Designing a minibinder against a STAS/SEC14 domain-containing protein

The target is a STAS/SEC14 domain-containing protein, or possibly one domain of it. Its site combines exposed loops with helical surface and mixes hydrophobic and charged residues. All structures here are computed, and each effect comes from comparing predicted interfaces rather than from measurement.

The target sequence is: MARSRVTLSIDNTTKIMTIRYIGELGGEDVNNTMMLQLLDIPDAWTYDSIIDMRRFDGTIMTTEIEDLATRWNGLAQGRDAGAFTAIISDDALVRARLSITQGLFPARTLANFNTLDEGLAWLHARRGEVAHTPNSDLTV

The starting binder, 92 residues long, is: MEEEEEEEDEEEEYEFLYSYASRKESLKKIARELKKLLKSKSGSSKSRRKKIQMLERAQVLLELMEKGPGNDSDFVEIFKQFLKSYRKLMKK

Computed backbone of the complex, before any changes:
Amino acid sequence: MARSRVTLSIDNTTKIMTIRYIGELGGEDVNNTMMLQLLDIPDAWTYDSIIDMRRFDGTIMTTEIEDLATRWNGLAQGRDAGAFTAIISDDALVRARLSITQGLFPARTLANFNTLDEGLAWLHARRGEVAHTPNSDLTV
Amino acid sequence: MEEEEEEEDEEEEYEFLYSYASRKESLKKIARELKKLLKSKSGSSKSRRKKIQMLERAQVLLELMEKGPGNDSDFVEIFKQFLKSYRKLMKK
Repeated sequence: MARSRVTLSIDNTTKIMTIRYIGELGGEDVNNTMMLQLLDIPDAWTYDSIIDMRRFDGTIMTTEIEDLATRWNGLAQGRDAGAFTAIISDDALVRARLSITQGLFPARTLANFNTLDEGLAWLHARRGEVAHTPNSDLTV
Repeated sequence: MEEEEEEEDEEEEYEFLYSYASRKESLKKIARELKKLLKSKSGSSKSRRKKIQMLERAQVLLELMEKGPGNDSDFVEIFKQFLKSYRKLMKK
């Protein structure tokens, strides 16, 4: 049985951090683990982020999203203005809550995608980069 | 057309039976039943895990109904997916 965890990896060249929720996790554990790791990253608010939920086997309650937002906004203090977050999940609940979630992170721009490639393509497009992965067809 | 028409017939029955107010009542009933089943502490840990996840999801859907989802068609899609999952969980 795979162990449940929240992992964080940073690509300092692209200034993208990837946070993965893996396995059966409660939202409190997700938030505590994520914030502990984010506190150790200098200028964490300057990164765009991927939240990869494809291997996540749990449900985040709305109050837990509110808790994360309170803790993150207290850390970032608006200094993450203009940053982008791509949430990778095919769970329709994630899509349906996106507008509520976006309102809780007013400085960032959030979007939801079914695949990692779509999320990465979106992040690069927002940065004015023209190259897309072969799997991306979300250009306008 | 053929596969979607057959699913559409079942989905029309569900949509007729599960109007907005009826969907809220159904979610509350499902949550109550899942809480009752989980109190017994019977069943495998995998079975209990699935019931806990279903209960949490029902509670989030009820919150969305109360706080107002941004799009009613999105909620209908989520509700349909939820019911399919619930039926699979409860089938024997």

The binder meets the site mainly through its second helix. Mutations are always in the binder, and each mutant is compared with the incumbent, the best design so far.

Binder L64 rests against target R97, and binder K67 forms a salt bridge with target E66. Does changing L to W at position 64 and K to R at position 67 compromise binding? Yes, predicted binding falls. The mutant finds no reliable pose, so its contacts cannot be read. Tryptophan may be too bulky, but neither mutation is tested alone.

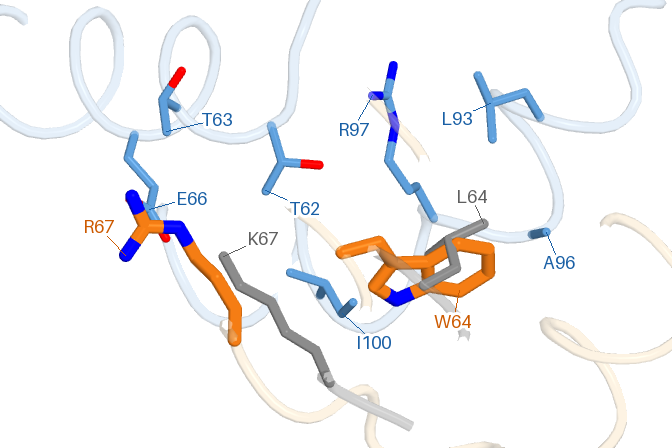
L to W at 64 and K to R at 67 near target E66 and R97, with old side chains gray, new ones orange and target residues blue. Here and below, any dashes link polar atoms that lie close in one sampled model; a bond that most other predictions lack is treated as absent in the text.

Binder E56 lies against target T59 and M61. Should E to K at position 56 be considered a gain of binding? Yes, the predicted gain is large, and this mutant becomes the incumbent. Contacts do not explain it: lysine touches the same residues, while binder I78 loses target A96. Positive charge may better suit a region that includes target E24 and D57.

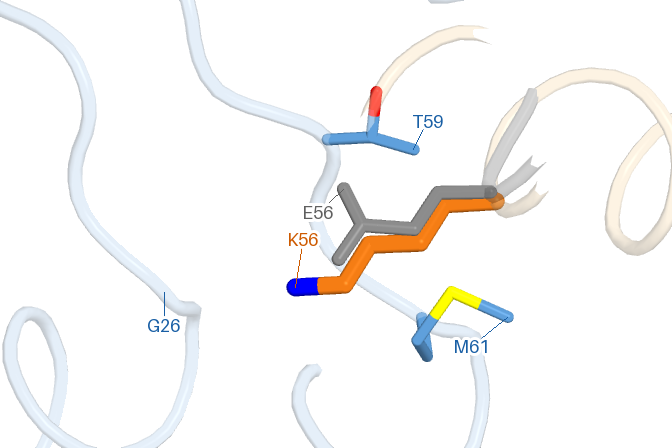
E to K at 56, with target T59 and M61.

Binder P69, in a loop, has no steady target contact, while binder D74 pairs with target R95. Are P to L at position 69 and D to S at position 74 a good idea? Yes, predicted affinity rises, and both are kept. L69 reaches target I100, although S74 makes no steady contact and binder E77 also loses its salt bridge to R95. The new hydrophobic contact may outweigh those losses, but the credit cannot be divided.

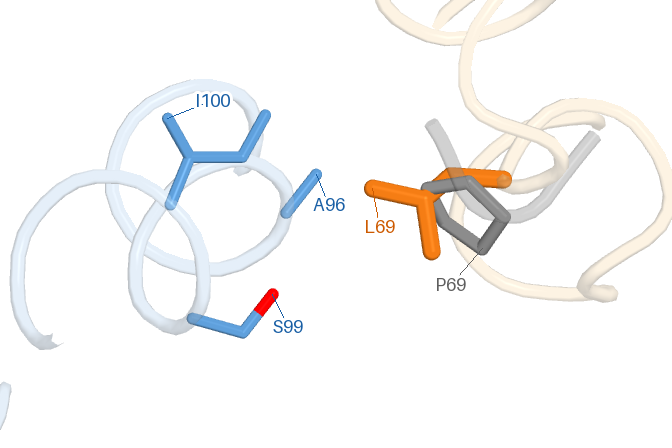
P to L at 69, with target A96, S99 and I100.

Binder Q53 touches target G58 and hydrogen bonds to the side chain and backbone of target T59, while binder L64 meets target R97. Do Q to F at position 53 and L to Q at position 64 improve binding, or are they a liability? They are predicted to be a severe liability. F53 lies against target D57 and G58 without hydrogen bonds, and Q64 only grazes target L93, A96 and R97. Either loss could be responsible.

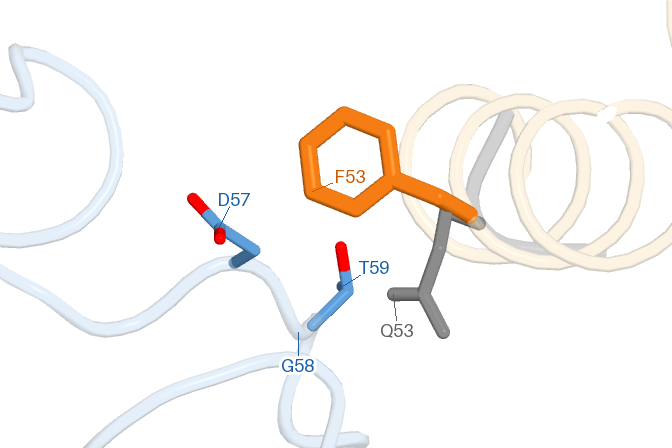
Q to F at 53, with target D57, G58 and T59.

Binder E33, in the first helix, has no steady target contact, and binder K56 rests on target T59 and M61. Do E to H at position 33 and K to M at position 56 compromise binding? Yes, modelled binding weakens. H33 stays clear of the target, and M56 keeps the same partners. Losing lysine's charge is a plausible cause, though position 33 may contribute.

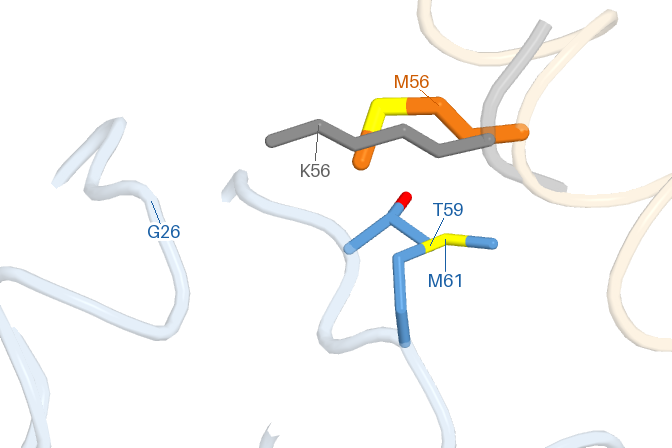
K to M at 56, with target T59 and M61.

Binder L64 sits against target R97. Does L to E at position 64 count as a gain of binding? No, it is predicted to lose binding. Glutamate touches R97 but forms no salt bridge. Binder E77 and Q81 gain contacts, while binder V60 loses target R97 and binder E63 loses its hydrogen bond to target T62. Position 64 seems to prefer a nonpolar side chain, even beside an arginine.

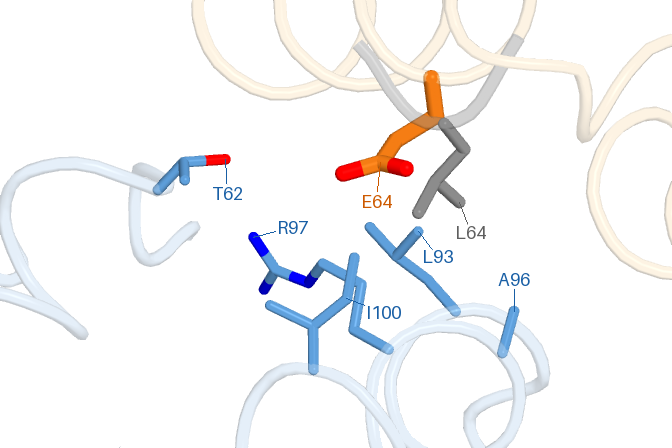
L to E at 64, with target L93, A96 and R97.

Is L to P at position 64, again replacing the leucine against target R97, a good idea or a bad one? A bad one: predicted binding drops steeply. Proline only brushes target T62 and I100. Binder E63 gains contacts, but binder Q53 loses its hydrogen bonds to target T59, and binder K56 leaves target M61. Proline lacks a backbone NH and probably distorts the helix.

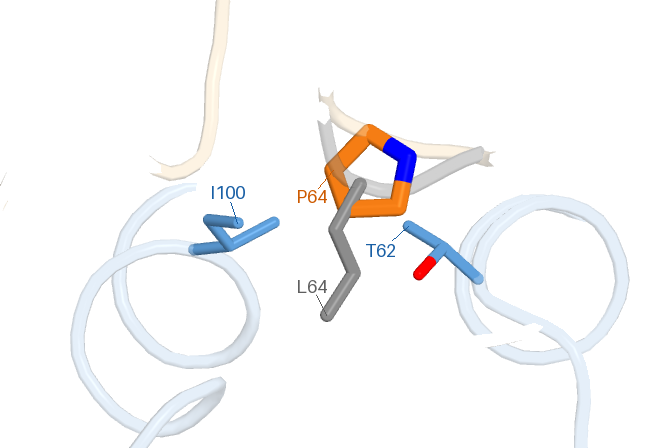
L to P at 64, with target T62 and I100 and the old binder laid onto the new pose.

Binder R57 forms a salt bridge with target D91 and leans on target L93. Does R to H at position 57 help binding or hurt it? It hurts badly in the prediction. Histidine keeps L93, and binder I78 regains target A96, but the salt bridge disappears. Shorter and mostly uncharged, histidine is presumably a poor partner for D91.

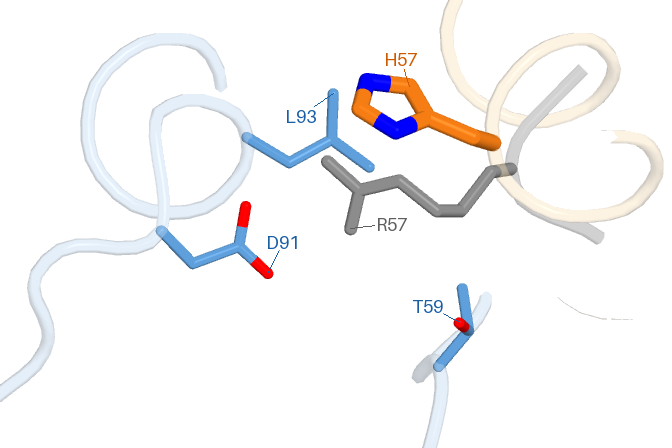
R to H at 57, with target D91 and L93.

Binder Q53 hydrogen bonds to target T59, and binder V60 nestles among target M61, L93 and R97. Do Q to F at position 53 and V to P at position 60 compromise binding? Yes, the computed loss is large. F53 hardly reaches the target loop, and P60 loses R97, though binder S74 picks up target A96. Missing hydrogen bonds and a disturbed helix could both contribute.

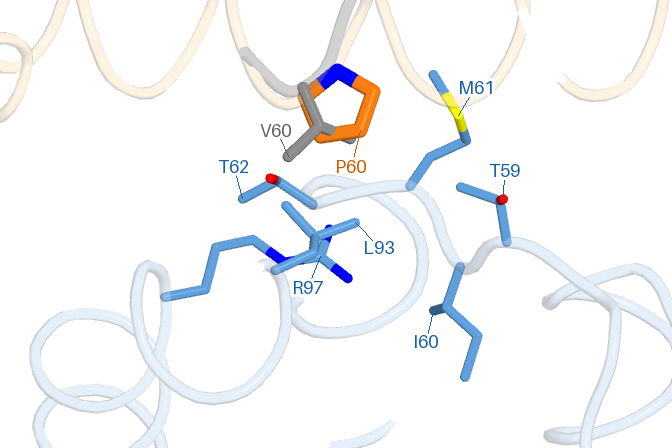
V to P at 60, with target M61, L93 and R97.

Binder V60 touches target M61, L93 and R97, and binder L64 touches only R97. Should V to I at position 60 with L to I at position 64 be considered a gain of binding? Yes, binding is predicted to strengthen, and both mutations join the incumbent. I60 keeps valine's partners, and I64 adds target A96. Together they probably fill this largely nonpolar patch more snugly.

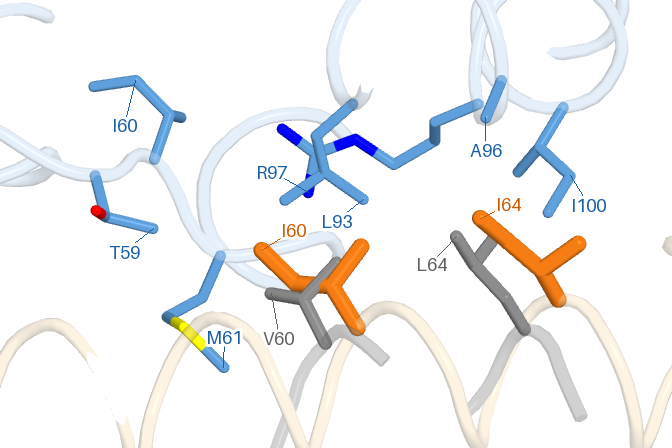
V to I at 60 and L to I at 64, with target M61, L93, A96 and R97.

Binder K56 lies along target T59 and M61. Is K to L at position 56 a good idea? No, predicted binding drops. Leucine keeps both partners, although binder R49 stops packing against target E24. Glutamate, methionine and leucine all make lysine's contacts yet appear in poorer designs, which suggests that positive charge matters.

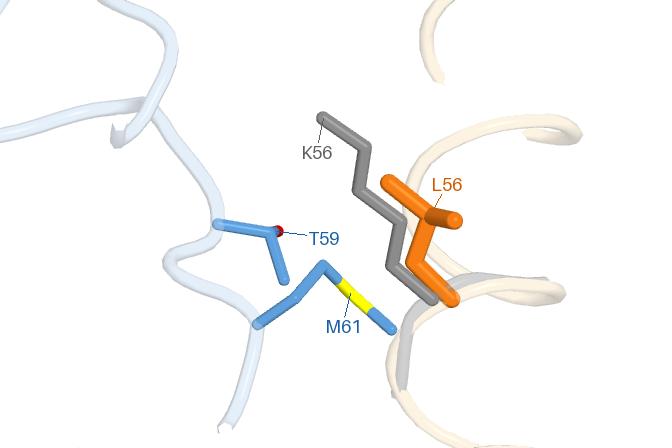
K to L at 56, with target T59 and M61.

Binder R49 forms a salt bridge with target E24, and binder L69 covers target I100. Are R to L at position 49 and L to K at position 69 an improvement or a liability? A major liability, by prediction. L49 touches E24 but cannot pair with its charge, and K69 loses I100. The binder shifts, and its I78 leaves target A92. Either mutation may have loosened an anchor.

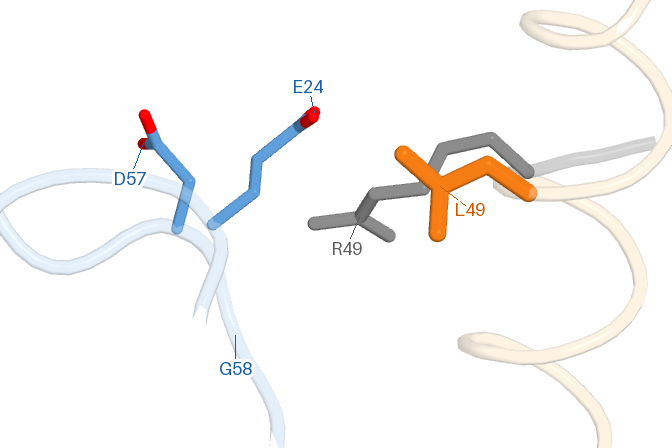
R to L at 49, with target E24, D57 and G58.

Binder I52 has no steady target contact, and binder K67 now rests on target I100. Do I to V at position 52 and K to R at position 67 compromise binding? No, predicted binding roughly matches that of the incumbent, which stays. V52 remains out of contact, while R67 keeps I100 and adds a salt bridge to target E66, with no evident benefit. This hints that tryptophan caused the first mutant's loss, although the background differs.

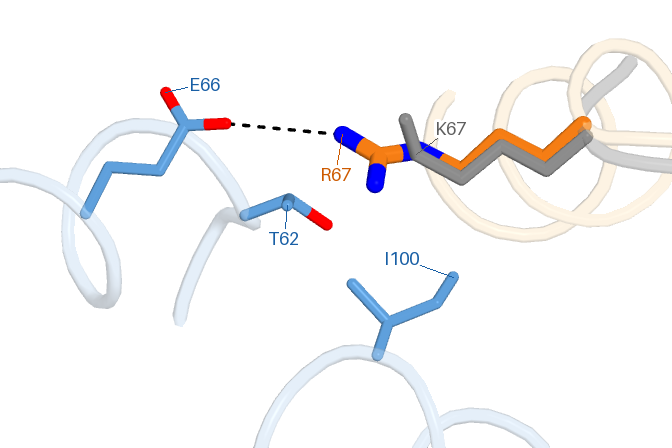
K to R at 67, with target E66 and I100.

Binder I60 contacts target M61, L93 and R97, and binder L61 also meets L93. Do I to R at position 60 and L to G at position 61 amount to a gain of binding? No, predicted binding falls sharply, and no trustworthy pose emerges. Arginine may be repelled by R97, while glycine removes a hydrophobic side chain and may weaken the helix.

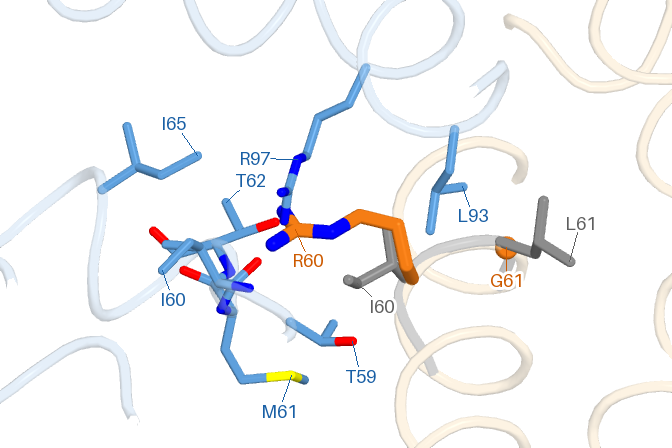
I to R at 60 and L to G at 61, laid onto the earlier design's pose, with target M61, L93 and R97.

Binder I78, in the third helix, touches target A92. Is I to D at position 78 a good idea or a bad one? A bad one, with a large predicted drop. Aspartate makes no steady target contact, and binder R49 stops packing against target E24. A charged group is probably unwelcome opposite alanine's methyl group.

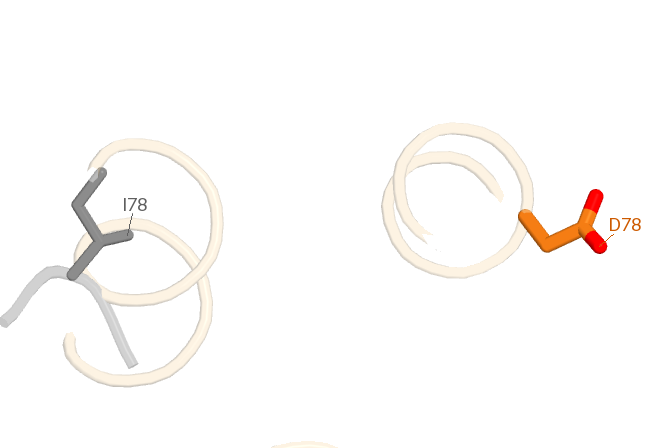
I to D at 78, with the old binder laid onto the new pose and no target residue close enough to draw.

Does I to A at position 78, replacing that same isoleucine against target A92, improve binding, or is it a liability? It improves predicted binding and is kept. Alanine still touches A92, and binder S74 now meets target R95, although binder R49 again packs less against target E24. A small nonpolar side chain may let the third helix settle closer.

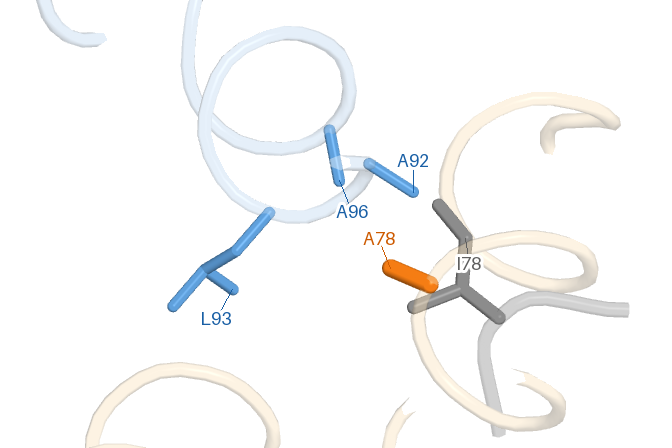
I to A at 78, with target A92, L93 and A96.

This mutant is the best design overall, with a confidently modelled interface and much better predicted binding than the start. It carries K56, I60, I64, L69, S74 and A78.

Its sequence is: MEEEEEEEDEEEEYEFLYSYASRKESLKKIARELKKLLKSKSGSSKSRRKKIQMLKRAQILLEIMEKGLGNDSSFVEAFKQFLKSYRKLMKK

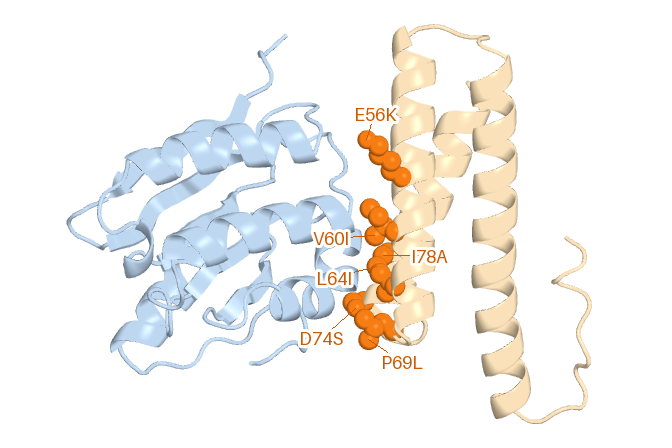
The final complex, with the target pale blue, the binder pale orange and side chains that differ from the start as orange spheres.

The predictions favor an aliphatic core, with binder I60, L61 and I64 covering target M61, L93, A96 and the stem of R97. Beside it, they favor leucine at binder position 69 against target I100 and alanine at 78 against target A92. Around this core, the preferred binder residues are polar: R57 pairs with target D91, R49 pairs with target E24, Q53 hydrogen bonds to target T59, and K56 lies over target T59 and M61. Support for positions 49, 53, 60, 61 and 69 comes only from paired mutations. Binder position 67 appears to accept lysine or arginine, and salt bridges to target R95 seem dispensable.

The predictions argue against proline within the binder's second helix, acidic residues at 56, 64 or 78, and loss of positive charge at 56 or 57. Less certainly, they also disfavor aromatic residues at 53 or 64 and positive charge at 60 or 69.